# Fitting a nanobody to a charged surface of Otu1

A protein surface rich in charged side chains is already well served by water. A binder has to replace that water with suitable polar partners while covering whatever nonpolar surface lies between the charges. Such was the problem at this site on Otu1, a putative ubiquitin thioesterase from Schizosaccharomyces pombe, and the binder was a nanobody. All structures and outcomes described here were computed, and none was measured.

The target sequence: MSSLRLRLKYENQSAVETVEANATVGSFLDLVAAKFSLPRNSIALKFGFPPQDIPLVNSDVPLSTLVSSGQQILVLKNAATSFSTNEPAKPPIPNAATKPTFPPQTEISNPPAVSHQSKNTSQDPPYVSTPIGDIALRVMPDDNSCLFRALSKPLGFSPYELREIVANQVLSNPDIYSTAILGKPSIEYASWIRKETSWGGYIELSILSSHFGVEICSVDVKTGRVDSYNPQPATGQRTYIVYSGIHYDLAALAAVLWDTDVDVVLFDASDVTITPYVQQLASLLKNMHYYTDTASFSIRCTICGTGLVGEKDATAHALATGHTQFGEY

The starting nanobody: DVQLVESGGGLVQPGGSLRLSCAASGFTFSNYDVGWFRQAPGKEREFIGAISYGGSFTDYADSVKGRFTISRDNSKNTLYLQMNSLRPEDTAVYYCAKDRWTSHDDRSPRAYDYWGQGTLVTVSS

Predicted structure:
């Protein structure tokens, strides 16, 4: 590795800087001070989530021993001394309410100005900047497993394993998952959902939410509607998926926009500020026309929410999905 | 003890065909997506294509679409790449890779946690 590519963020400013692989903490600090016109002695540098300090006292230390290429570096002025831990980033699963110290403005009526970044780069995902960082869309492969793929990271299992969990829950609880609920016998439903060609819907979201104790919020791109799947019992954790009409993607707090390995995908369910941020992302996506037009649909599968046109479409859906309950769209 | 071992590389004339195999072991092959990448000298690894864990869905880079076909045999723990209409620019070391189920960008090398050692394909007259 001959260089580090880092995203610097200071308040509403951001810049991508490439530094030599042998750059020291001291030389980097000089670069940051010049870039943002800050007194060198007023700067604190943090990386990861939760943010942890880059030690500045040993200015001769190579920066590459502390951070990796592709990471976002948070630049702070007059760093308050409240952080004493150097823990690596891990999922935010607080029992205590660990909240951002300053919530965003609640009246976000338009896409943020930074929404133009998705227009200017083919590598950047759609995202919105917020006081706690970037809320980014993580696009799932366009196949029939997109619901399970979106939930794989927050729940910690592969799409295959999530389908097996759903199937086993259906089979283990036939009184709950009756033919009336499923639209077919539980044995047939379990066999069907195990197939990678079978689309998941609200039944799967409900089962997975309750199995893992994680609230799942589905945010609809076209309408901004939030459908919450609330577990019983609850762990106090929440995750967000983005529904675009026939496809699910994952919303993540991206510590590094181009590095999904350090995403935060689980949030404190009591934190009231996250849902509006994801709705801002949905609004950006709506303006990008990131959704399937459902205006011609006359009926809706009440099991997975898929919009359908007429009896022929409903029959094909039932054959492909096993879902036989339909309502007015 | 996850292992991926590519085979089938070699020298082939332009317009020719070659079939690569990747033998997988040390993990439950049928639970994971798998993909093919290539790396020409002096270049970064390039995504070629991926196939879903059950084999029903494939994704291809534009540069190979229509010429290359990915398949898998879960009973033999083997991934395949059929390469047709080969061109000199297809010359590279070809790698198979196991997708980490926690990644959301299957076209990025960072979506894959285990890689084979590669097999060299040379397309030259």
């Amino acid at each position: 590795m001959s260089s580090l590519r880092l995203r610097l963020k200071y308040e509403n400013q951001s810049a991508v800087e490439t530094v030599e692989a042998n750059a020291t903490v001291g030389s980097f600090l000089d670069l940051v001070a010049a870039k943002f016109s800050l007194p060198r002695n007023s700067i604190a540098l943090k990386f990861g989530f939760p943010p942890q300090d880059i030690p500045l006292v040993n200015s001769d230390v190579p920066l590459s021993t502390l951070v990796s290429s592709g990471q976002q570096i948070l630049v702070l002025k007059n760093a308050a001394t409240s952080f004493s831990t150097n823990e690596p980033a891990k999922p935010p699963i607080p029992n205590a309410a660990t909240k951002p110290t300053f919530p965003p403005q609640t009246e976000i009526s338009n896409p943020p100005a930074v929404s133009h970044q998705s227009k200017n780069t083919s590598q950047d995902p759609p995202y919105v900047s917020t006081p706690i960082g970037d809320i980014a869309l993580r696009v799932m492969p366009d196949d029939n497993s997109c619901l399970f793929r979106a939930l794989s990271k927050p729940l910690g299992f592969s799409p295959y394993e999530l389908r097996e969990i759903v199937a086993n829950q259906v089979l283990s609880n036939p009184d709950i998952y009756s033919t009336a609920i499923l639209g077919k016998p539980s044995i047939e439903y379990a066999s069907w959902i195990r197939k990678e060609t079978s689309w998941g819907g609200y039944i799967e979201l409900s089962i997975l939410s309750s199995h893992f104790g994680v609230e799942i919020c589905s945010v609809d791109v076209k309408t901004g509607r939030v459908d919450s799947y609330n577990p019983q019992p609850a762990t106090g954790q929440r995750t967000y998926i983005v529904y675009s009409g026939i496809h699910y993607d994952l919303a993540a707090l991206a510590a590094v926009l181009w590095d999904t390995d350090v995403d935060v995908v689980l949030f404190d369910a009591s934190d009231v500020t996250i849902t509006p941020y994801v709705q801002q992302l949905a609004s950006l996506l709506k303006n990008m026309h990131y959704y399937t037009d459902t205006a011609s649909f006359s009926i809706r599968c009440t099991i997975c929410g898929t919009g359908l046109v007429g009896e022929k479409d409903a029959t094909a859906h039932a054959l492909a999905t096993g879902h036989t309950q339909f309502g007015e769209y | 003890d996850v292992q991926l071992v590519e085979s089938g590389g070699g020298l082939v004339q332009p317009g020719g065909s070659l079939r690569l195999s990747c033998a997988a072991s040390g993990f439950t092959f049928s639970n994971y997506d798998v993909g093919w990448f290539r790396q020409a000298p002096g270049k970064e690894r390039e995504f070629i294509g991926a196939i879903s864990y059950g084999g029903s869905f494939t994704d291809y880079a534009d540069s190979v679409k229509g010429r290359f076909t990915i398949s898998r045999d879960n009973s033999k723990n083997t991934l395949y790449l059929q390469m047709n209409s080969l061109r000199p620019e297809d010359t590279a070391v070809y790698y198979c890779a196991k997708d980490r189920w926690t990644s959301h960008d299957d076209r990025s090398p960072r979506a894959y946690d285990y890689w084979g050692q590669g097999t060299l394909v040379t397309v030259s007259s």

Residues are numbered sequentially along each chain, without an antibody numbering scheme.

All three binding loops met the target in the starting model. In CDR1, Asp33 formed a salt bridge with target Arg149. CDR2 gathered around target Glu196, and CDR3 reached from the region of target Phe157 to an acidic loop carrying Asp259 and Asp261. Each new design was built on the best design so far.

## R100I

Binder Arg100, in CDR3, formed a salt bridge with target Asp261. This design replaced it with isoleucine, which is shorter, branched and uncharged.

Predicted affinity decreased sharply, and the starting design was kept. The variant could not be placed reliably on the target, so the cause was uncertain: it could have been the missing charge or a change in the shape of the loop.

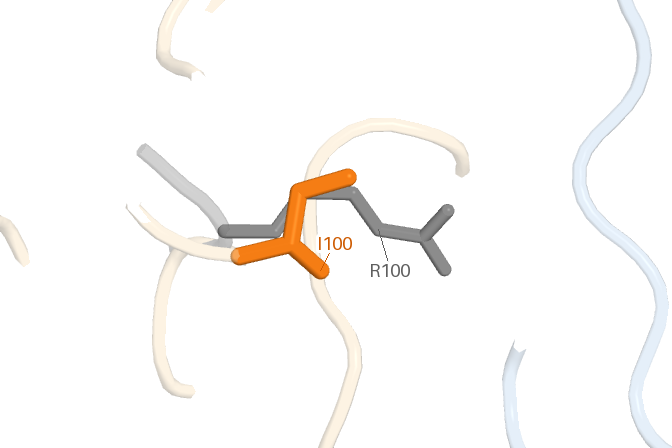
R100I with the old binder overlaid on the new pose, in the close-up colours of gray for the old side chain, orange for the new and blue for any target residues drawn. These views use one predicted model apiece and draw its polar contacts as dashes; the description keeps to bonds found in a majority of the models.

## W101G

Binder Trp101 lay against target Ser152, Gly156, Phe157 and Ser158. Substituting glycine removed its side chain altogether.

The design slightly outperformed the start in silico, and W101G was carried forward. Gly101 only grazed the target, but binder Thr102 now rested on target Gly156 and Phe157, suggesting that a smaller, more flexible residue let its neighbour settle in. Binder Arg100 lost its salt bridge, so that pairing alone probably did not explain the R100I result.

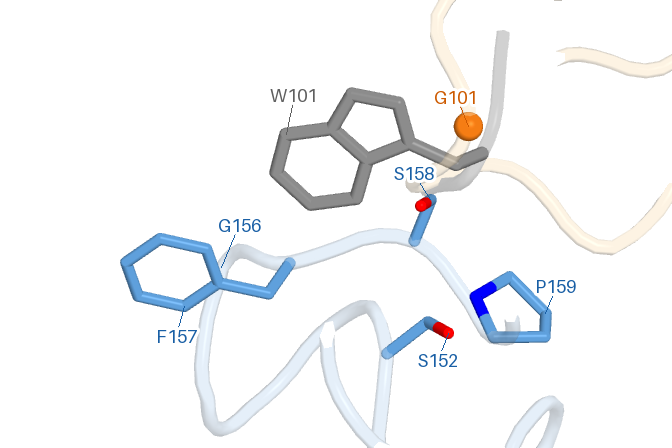
W101G beside target Ser152, Gly156, Phe157, Ser158 and Pro159.

## S30I, N31D and S56W

Two of these substitutions faced target Tyr160, which binder Ser30 brushed and binder Asn31 met through packing and a hydrogen bond. The third replaced binder Ser56, whose backbone and side chain hydrogen-bonded to target Glu196.

The modelled interface deteriorated severely, and none was kept. No dependable pose emerged. Tryptophan may have crowded the turn around target Glu196, although its effect could not be separated from those of the CDR1 substitutions.

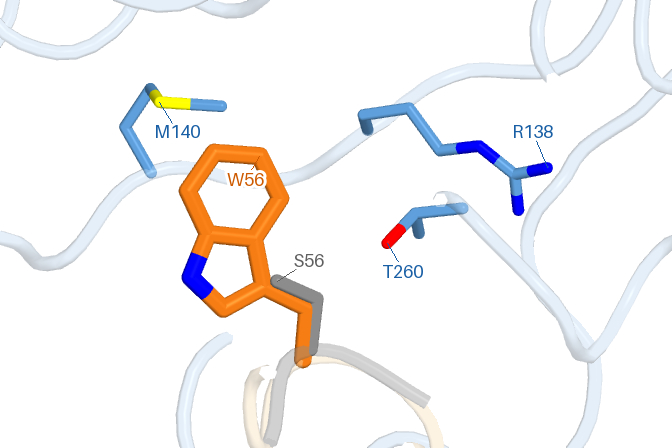
S56W with target Arg138, Met140 and Thr260, the old binder overlaid on the new pose.

## N31Q, F57I and G101T

This design altered every binding loop. Beforehand, binder Asn31 hydrogen-bonded to target Tyr160, binder Phe57 covered target Pro141 and Asp143, and binder Gly101 sat lightly by target Ser152 and Phe157.

It underperformed in silico by a wide margin and was dropped. With no trustworthy placement of the nanobody, there were no contacts to show which substitution was responsible.

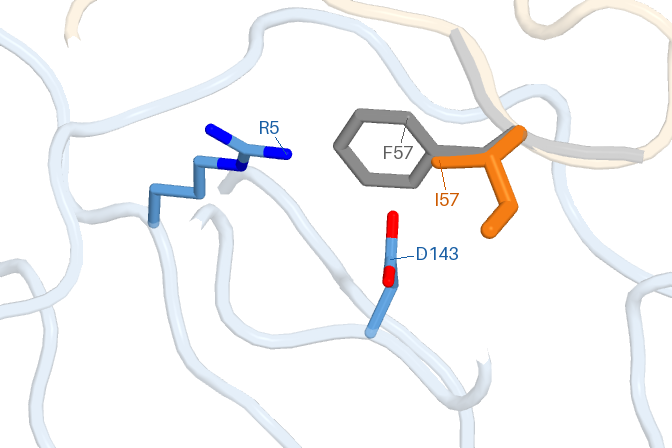
F57I with target Arg5 and Asp143, the old binder overlaid on the new pose.

## T102Q

Binder Thr102, which leaned on target Gly156 and Phe157, became the longer and more flexible glutamine.

A large decrease in predicted affinity followed, so threonine stayed. The pose was again unresolved. A target glycine allows a close approach to the backbone, and compact threonine plausibly fitted a space that glutamine could not.

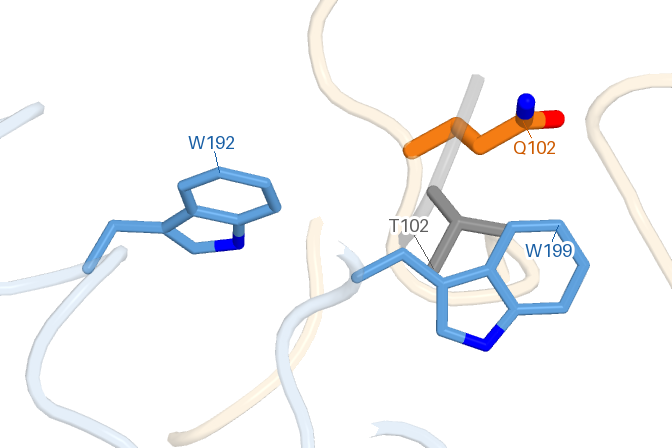
T102Q with target Trp192 and Trp199, the old binder overlaid on the new pose.

## N31I and F57H

Isoleucine replaced binder Asn31, the hydrogen-bonding partner of target Tyr160. Histidine replaced binder Phe57 over target Pro141 and Asp143.

Predicted affinity was essentially unchanged, and the W101G variant remained the best design so far. Ile31 still touched target Tyr160, without the hydrogen bond. His57 preserved the ring's packing and hydrogen-bonded to target Gln105. Elsewhere, salt bridges to target Lys119 appeared while some contacts with target Glu196 and Asp261 disappeared, so gains and losses may have cancelled.

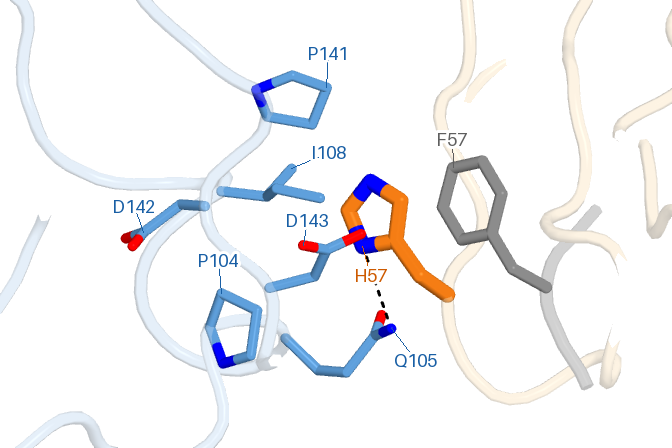
F57H among target Gln105, Pro141, Asp143 and their neighbours.

## N31H, D105E and D106W

Binder Asn31, beside target Tyr160, became histidine. In CDR3, Asp105 and Asp106, neither of which had a lasting target contact, became glutamate and tryptophan.

The modelled interface improved, and all three substitutions were carried forward. In a shifted pose, His31 lay against target Tyr160, Glu105 hydrogen-bonded to target Thr260, and Trp106 skimmed target Pro141 and Arg149. Glutamate's extra reach may have helped, but the gain could be assigned only to the group.

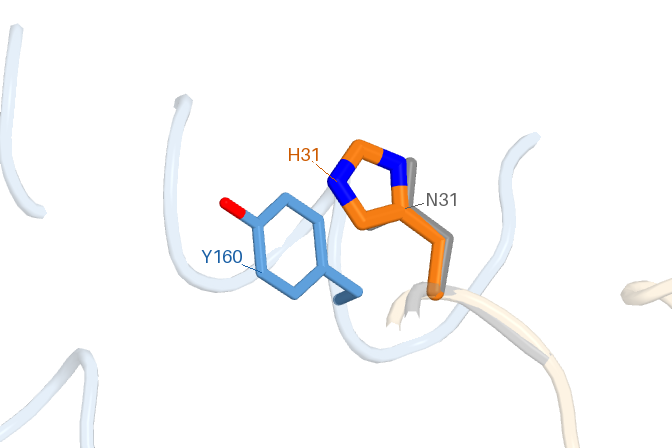
N31H beside target Tyr160, the old binder overlaid on the new pose.

## H31F

Binder His31 rested against target Tyr160. Phenylalanine kept an aromatic ring there but removed its polar nitrogens.

This design underperformed in silico, and histidine was retained. Phe31 still met target Tyr160, while the pose moved and CDR3 picked up contacts. Those contacts did not explain the decline.

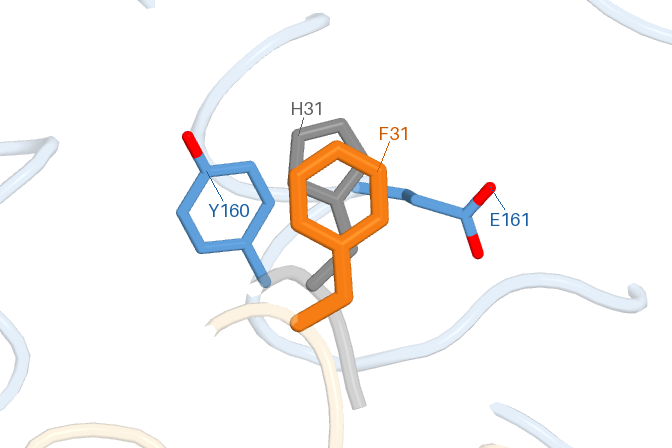
H31F with target Tyr160 and Glu161.

## D59W

Binder Asp59, in CDR2, made no persistent contact with the target. It was changed to tryptophan.

Predicted affinity increased, making this the best design so far. The pose adjusted, and Trp59 lay across target Pro141 and Asp143. A proline ring offers a good nonpolar surface for an indole, and removing a negative charge near a target aspartate may also have helped.

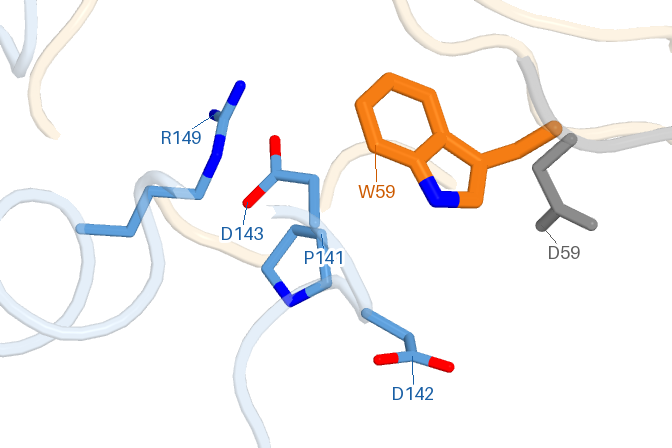
D59W with target Pro141, Asp142, Asp143 and Arg149.

## H104W

Binder His104 sat against target Arg138 and Met140. Tryptophan put a larger ring system in its place.

The modelled interface was about as good as before, and the substitution was not adopted. Trp104 kept those partners and also reached target Lys153, Leu250 and Thr260. However, binder Glu105 came close to target Asp261, and binder Arg110 to target Lys99. Repulsion between like charges may have offset the added packing.

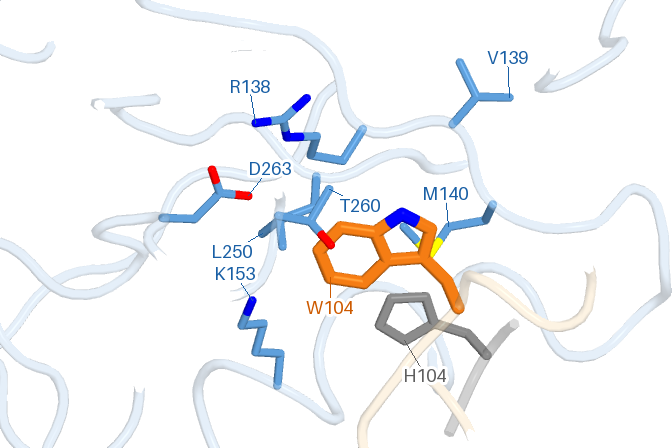
H104W among target Arg138, Met140, Lys153, Leu250 and Thr260.

## H31V and G101W

Binder His31, which by now hydrogen-bonded to target Tyr160 as well as resting on it, became valine. Binder Gly101, in faint contact around target Ser152 and Phe157, returned to tryptophan.

Predicted affinity decreased, and both were discarded. Val31 touched target Tyr160 and Glu161. Trp101 covered target Ser152, Lys153 and Gly156, while binder Thr102 lost its hold on target Gly156 and Phe157. This echoed W101G in reverse and suggested that the neighbours competed for space, although valine may have shared the blame.

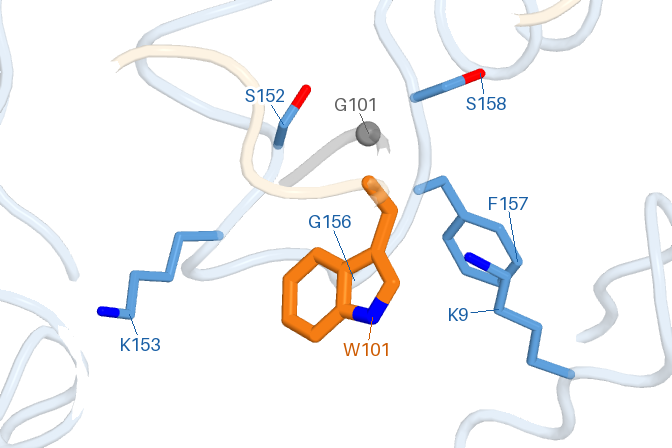
G101W with target Ser152, Lys153, Gly156 and Phe157, the old binder overlaid on the new pose.

## H104F and W106L

Phenylalanine replaced binder His104 against target Arg138 and Met140, and leucine replaced binder Trp106 against target Pro141.

The pair outperformed the best design so far in silico and was carried forward. Phe104 kept the histidine's partners and added target Thr260, while Leu106 maintained the proline contact with less bulk. A nonpolar ring may suit methionine and the hydrocarbon stem of arginine, but neither substitution was tested alone.

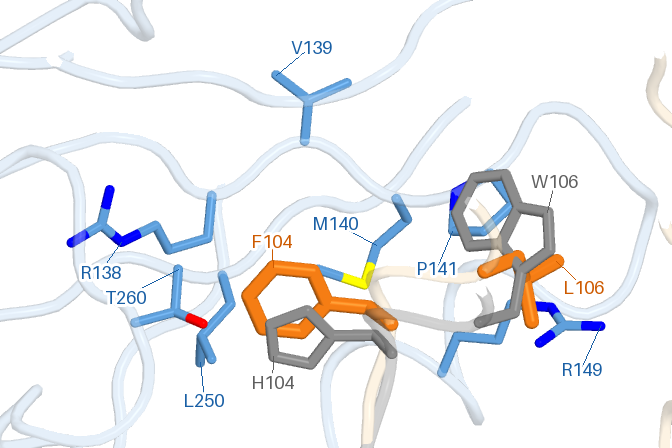
H104F and W106L with target Arg138, Met140, Pro141 and Thr260.

## S52Y

Binder Ser52 hydrogen-bonded to target Glu196. Tyrosine also carries a hydroxyl, but at the far end of a large ring.

The modelled interface deteriorated greatly, so serine stayed. Tyr52 hydrogen-bonded to target Asp143 and Arg149 and merely pressed against Glu196. Binder Tyr53 lost its hydrogen bond to target Arg163, and binder Leu106 left target Pro141. The ring seemed to gain its own contacts by disturbing a better arrangement.

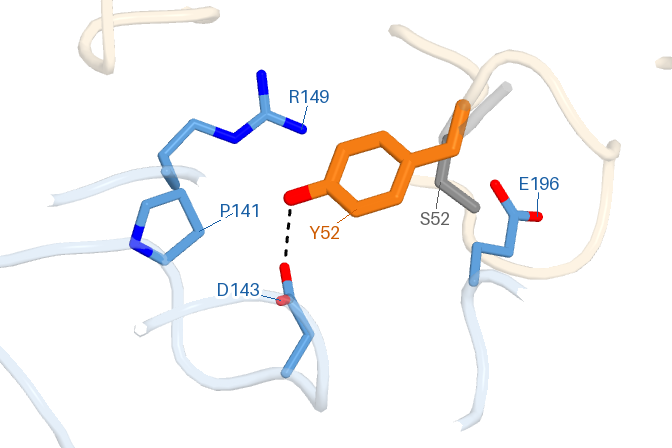
S52Y with target Pro141, Asp143, Arg149 and Glu196.

## H31F alongside Trp59, Phe104 and Leu106

Phenylalanine again replaced binder His31, this time in a design where the histidine both touched and hydrogen-bonded to target Tyr160.

Predicted affinity decreased, and histidine was kept. Phe31 retained the packing without the hydrogen bond, and binder Arg110 lost its bond to the backbone of target Trp258. The missing bond to target Tyr160 was at most a partial explanation, since histidine had also been favored earlier without it.

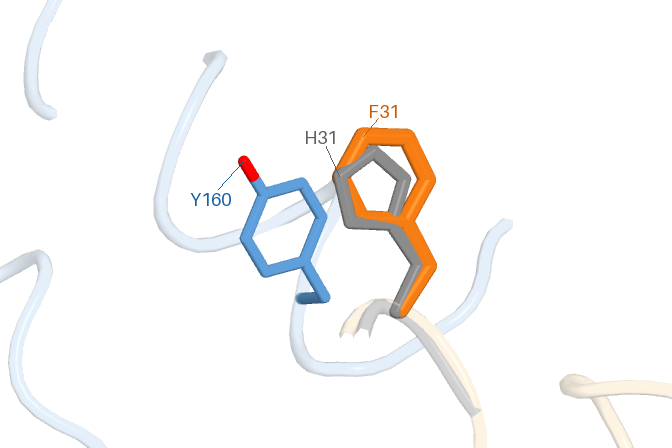
H31F next to target Tyr160, the old binder overlaid on the new pose.

## F104I and R110H

Binder Phe104, lying on target Arg138, Met140 and Thr260, became isoleucine. Binder Arg110, which formed a salt bridge with target Asp259 and hydrogen-bonded to the backbone of target Trp258, became histidine.

The design slightly underperformed in silico and was set aside. Ile104 kept the ring's partners and added target Leu250, whereas His110 only grazed target Asp261. Losing arginine's reach and charge was a plausible cost, though the two effects were not separated.

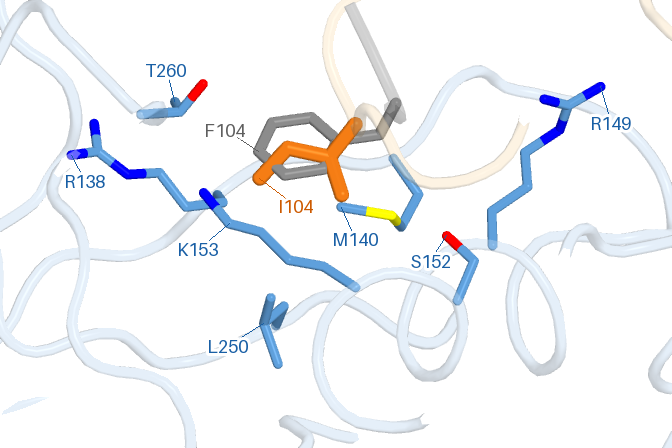
F104I among target Arg138, Met140, Leu250 and Thr260.

## N31H, D59W, W101G, H104F, D105E and D106L together

The best design overall was the one produced by H104F and W106L. It differed from the start by these six substitutions, far outperformed it in silico, and had a confidently modelled interface.

Its sequence: DVQLVESGGGLVQPGGSLRLSCAASGFTFSHYDVGWFRQAPGKEREFIGAISYGGSFTWYADSVKGRFTISRDNSKNTLYLQMNSLRPEDTAVYYCAKDRGTSFELRSPRAYDYWGQGTLVTVSS

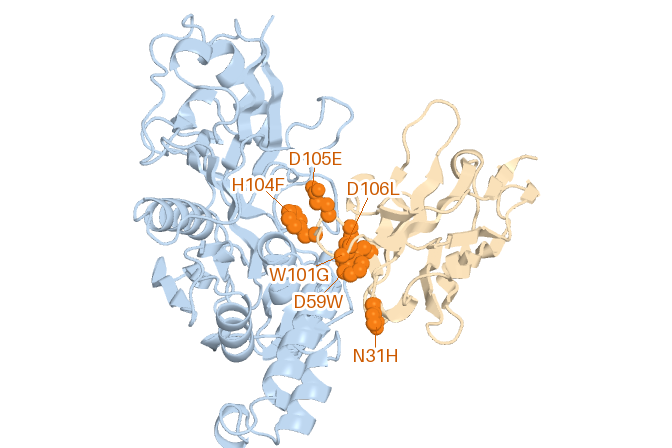
The whole complex, with the target pale blue, the nanobody pale orange and the side chains that differ from the start as orange spheres.

## What this target wants from a binder

The predictions favored a compact polar turn around target Glu196, with binder Ser52, Gly54, Gly55 and Ser56 supplying hydrogen bonds. Nearby, binder Tyr53 bonded to target Arg163 and binder Asp33 paired with target Arg149, although neither was varied. Facing target Tyr160, histidine was preferred to phenylalanine at binder position 31.

The patch around target Arg138, Met140 and Pro141 appeared to favor nonpolar cover. The clearest evidence came from binder Trp59, with Phe104 and Leu106 supported as a pair and Phe57 covering the adjoining target Asp143. Along target Gly156 and Phe157, the models favored glycine at binder position 101 and threonine at 102. At the target's acidic loop, the best design used the long polar side chains of binder Glu105 and Arg110. Binder Arg100 also seemed worth keeping, despite having no steady contact in the final model.

The predictions argued against bulk at binder positions 52 and 101, glutamine at 102 and isoleucine at 100. Extra contacts alone were a poor guide, because larger side chains brought no predicted gain when they came with displaced neighbours or like charges drawn together.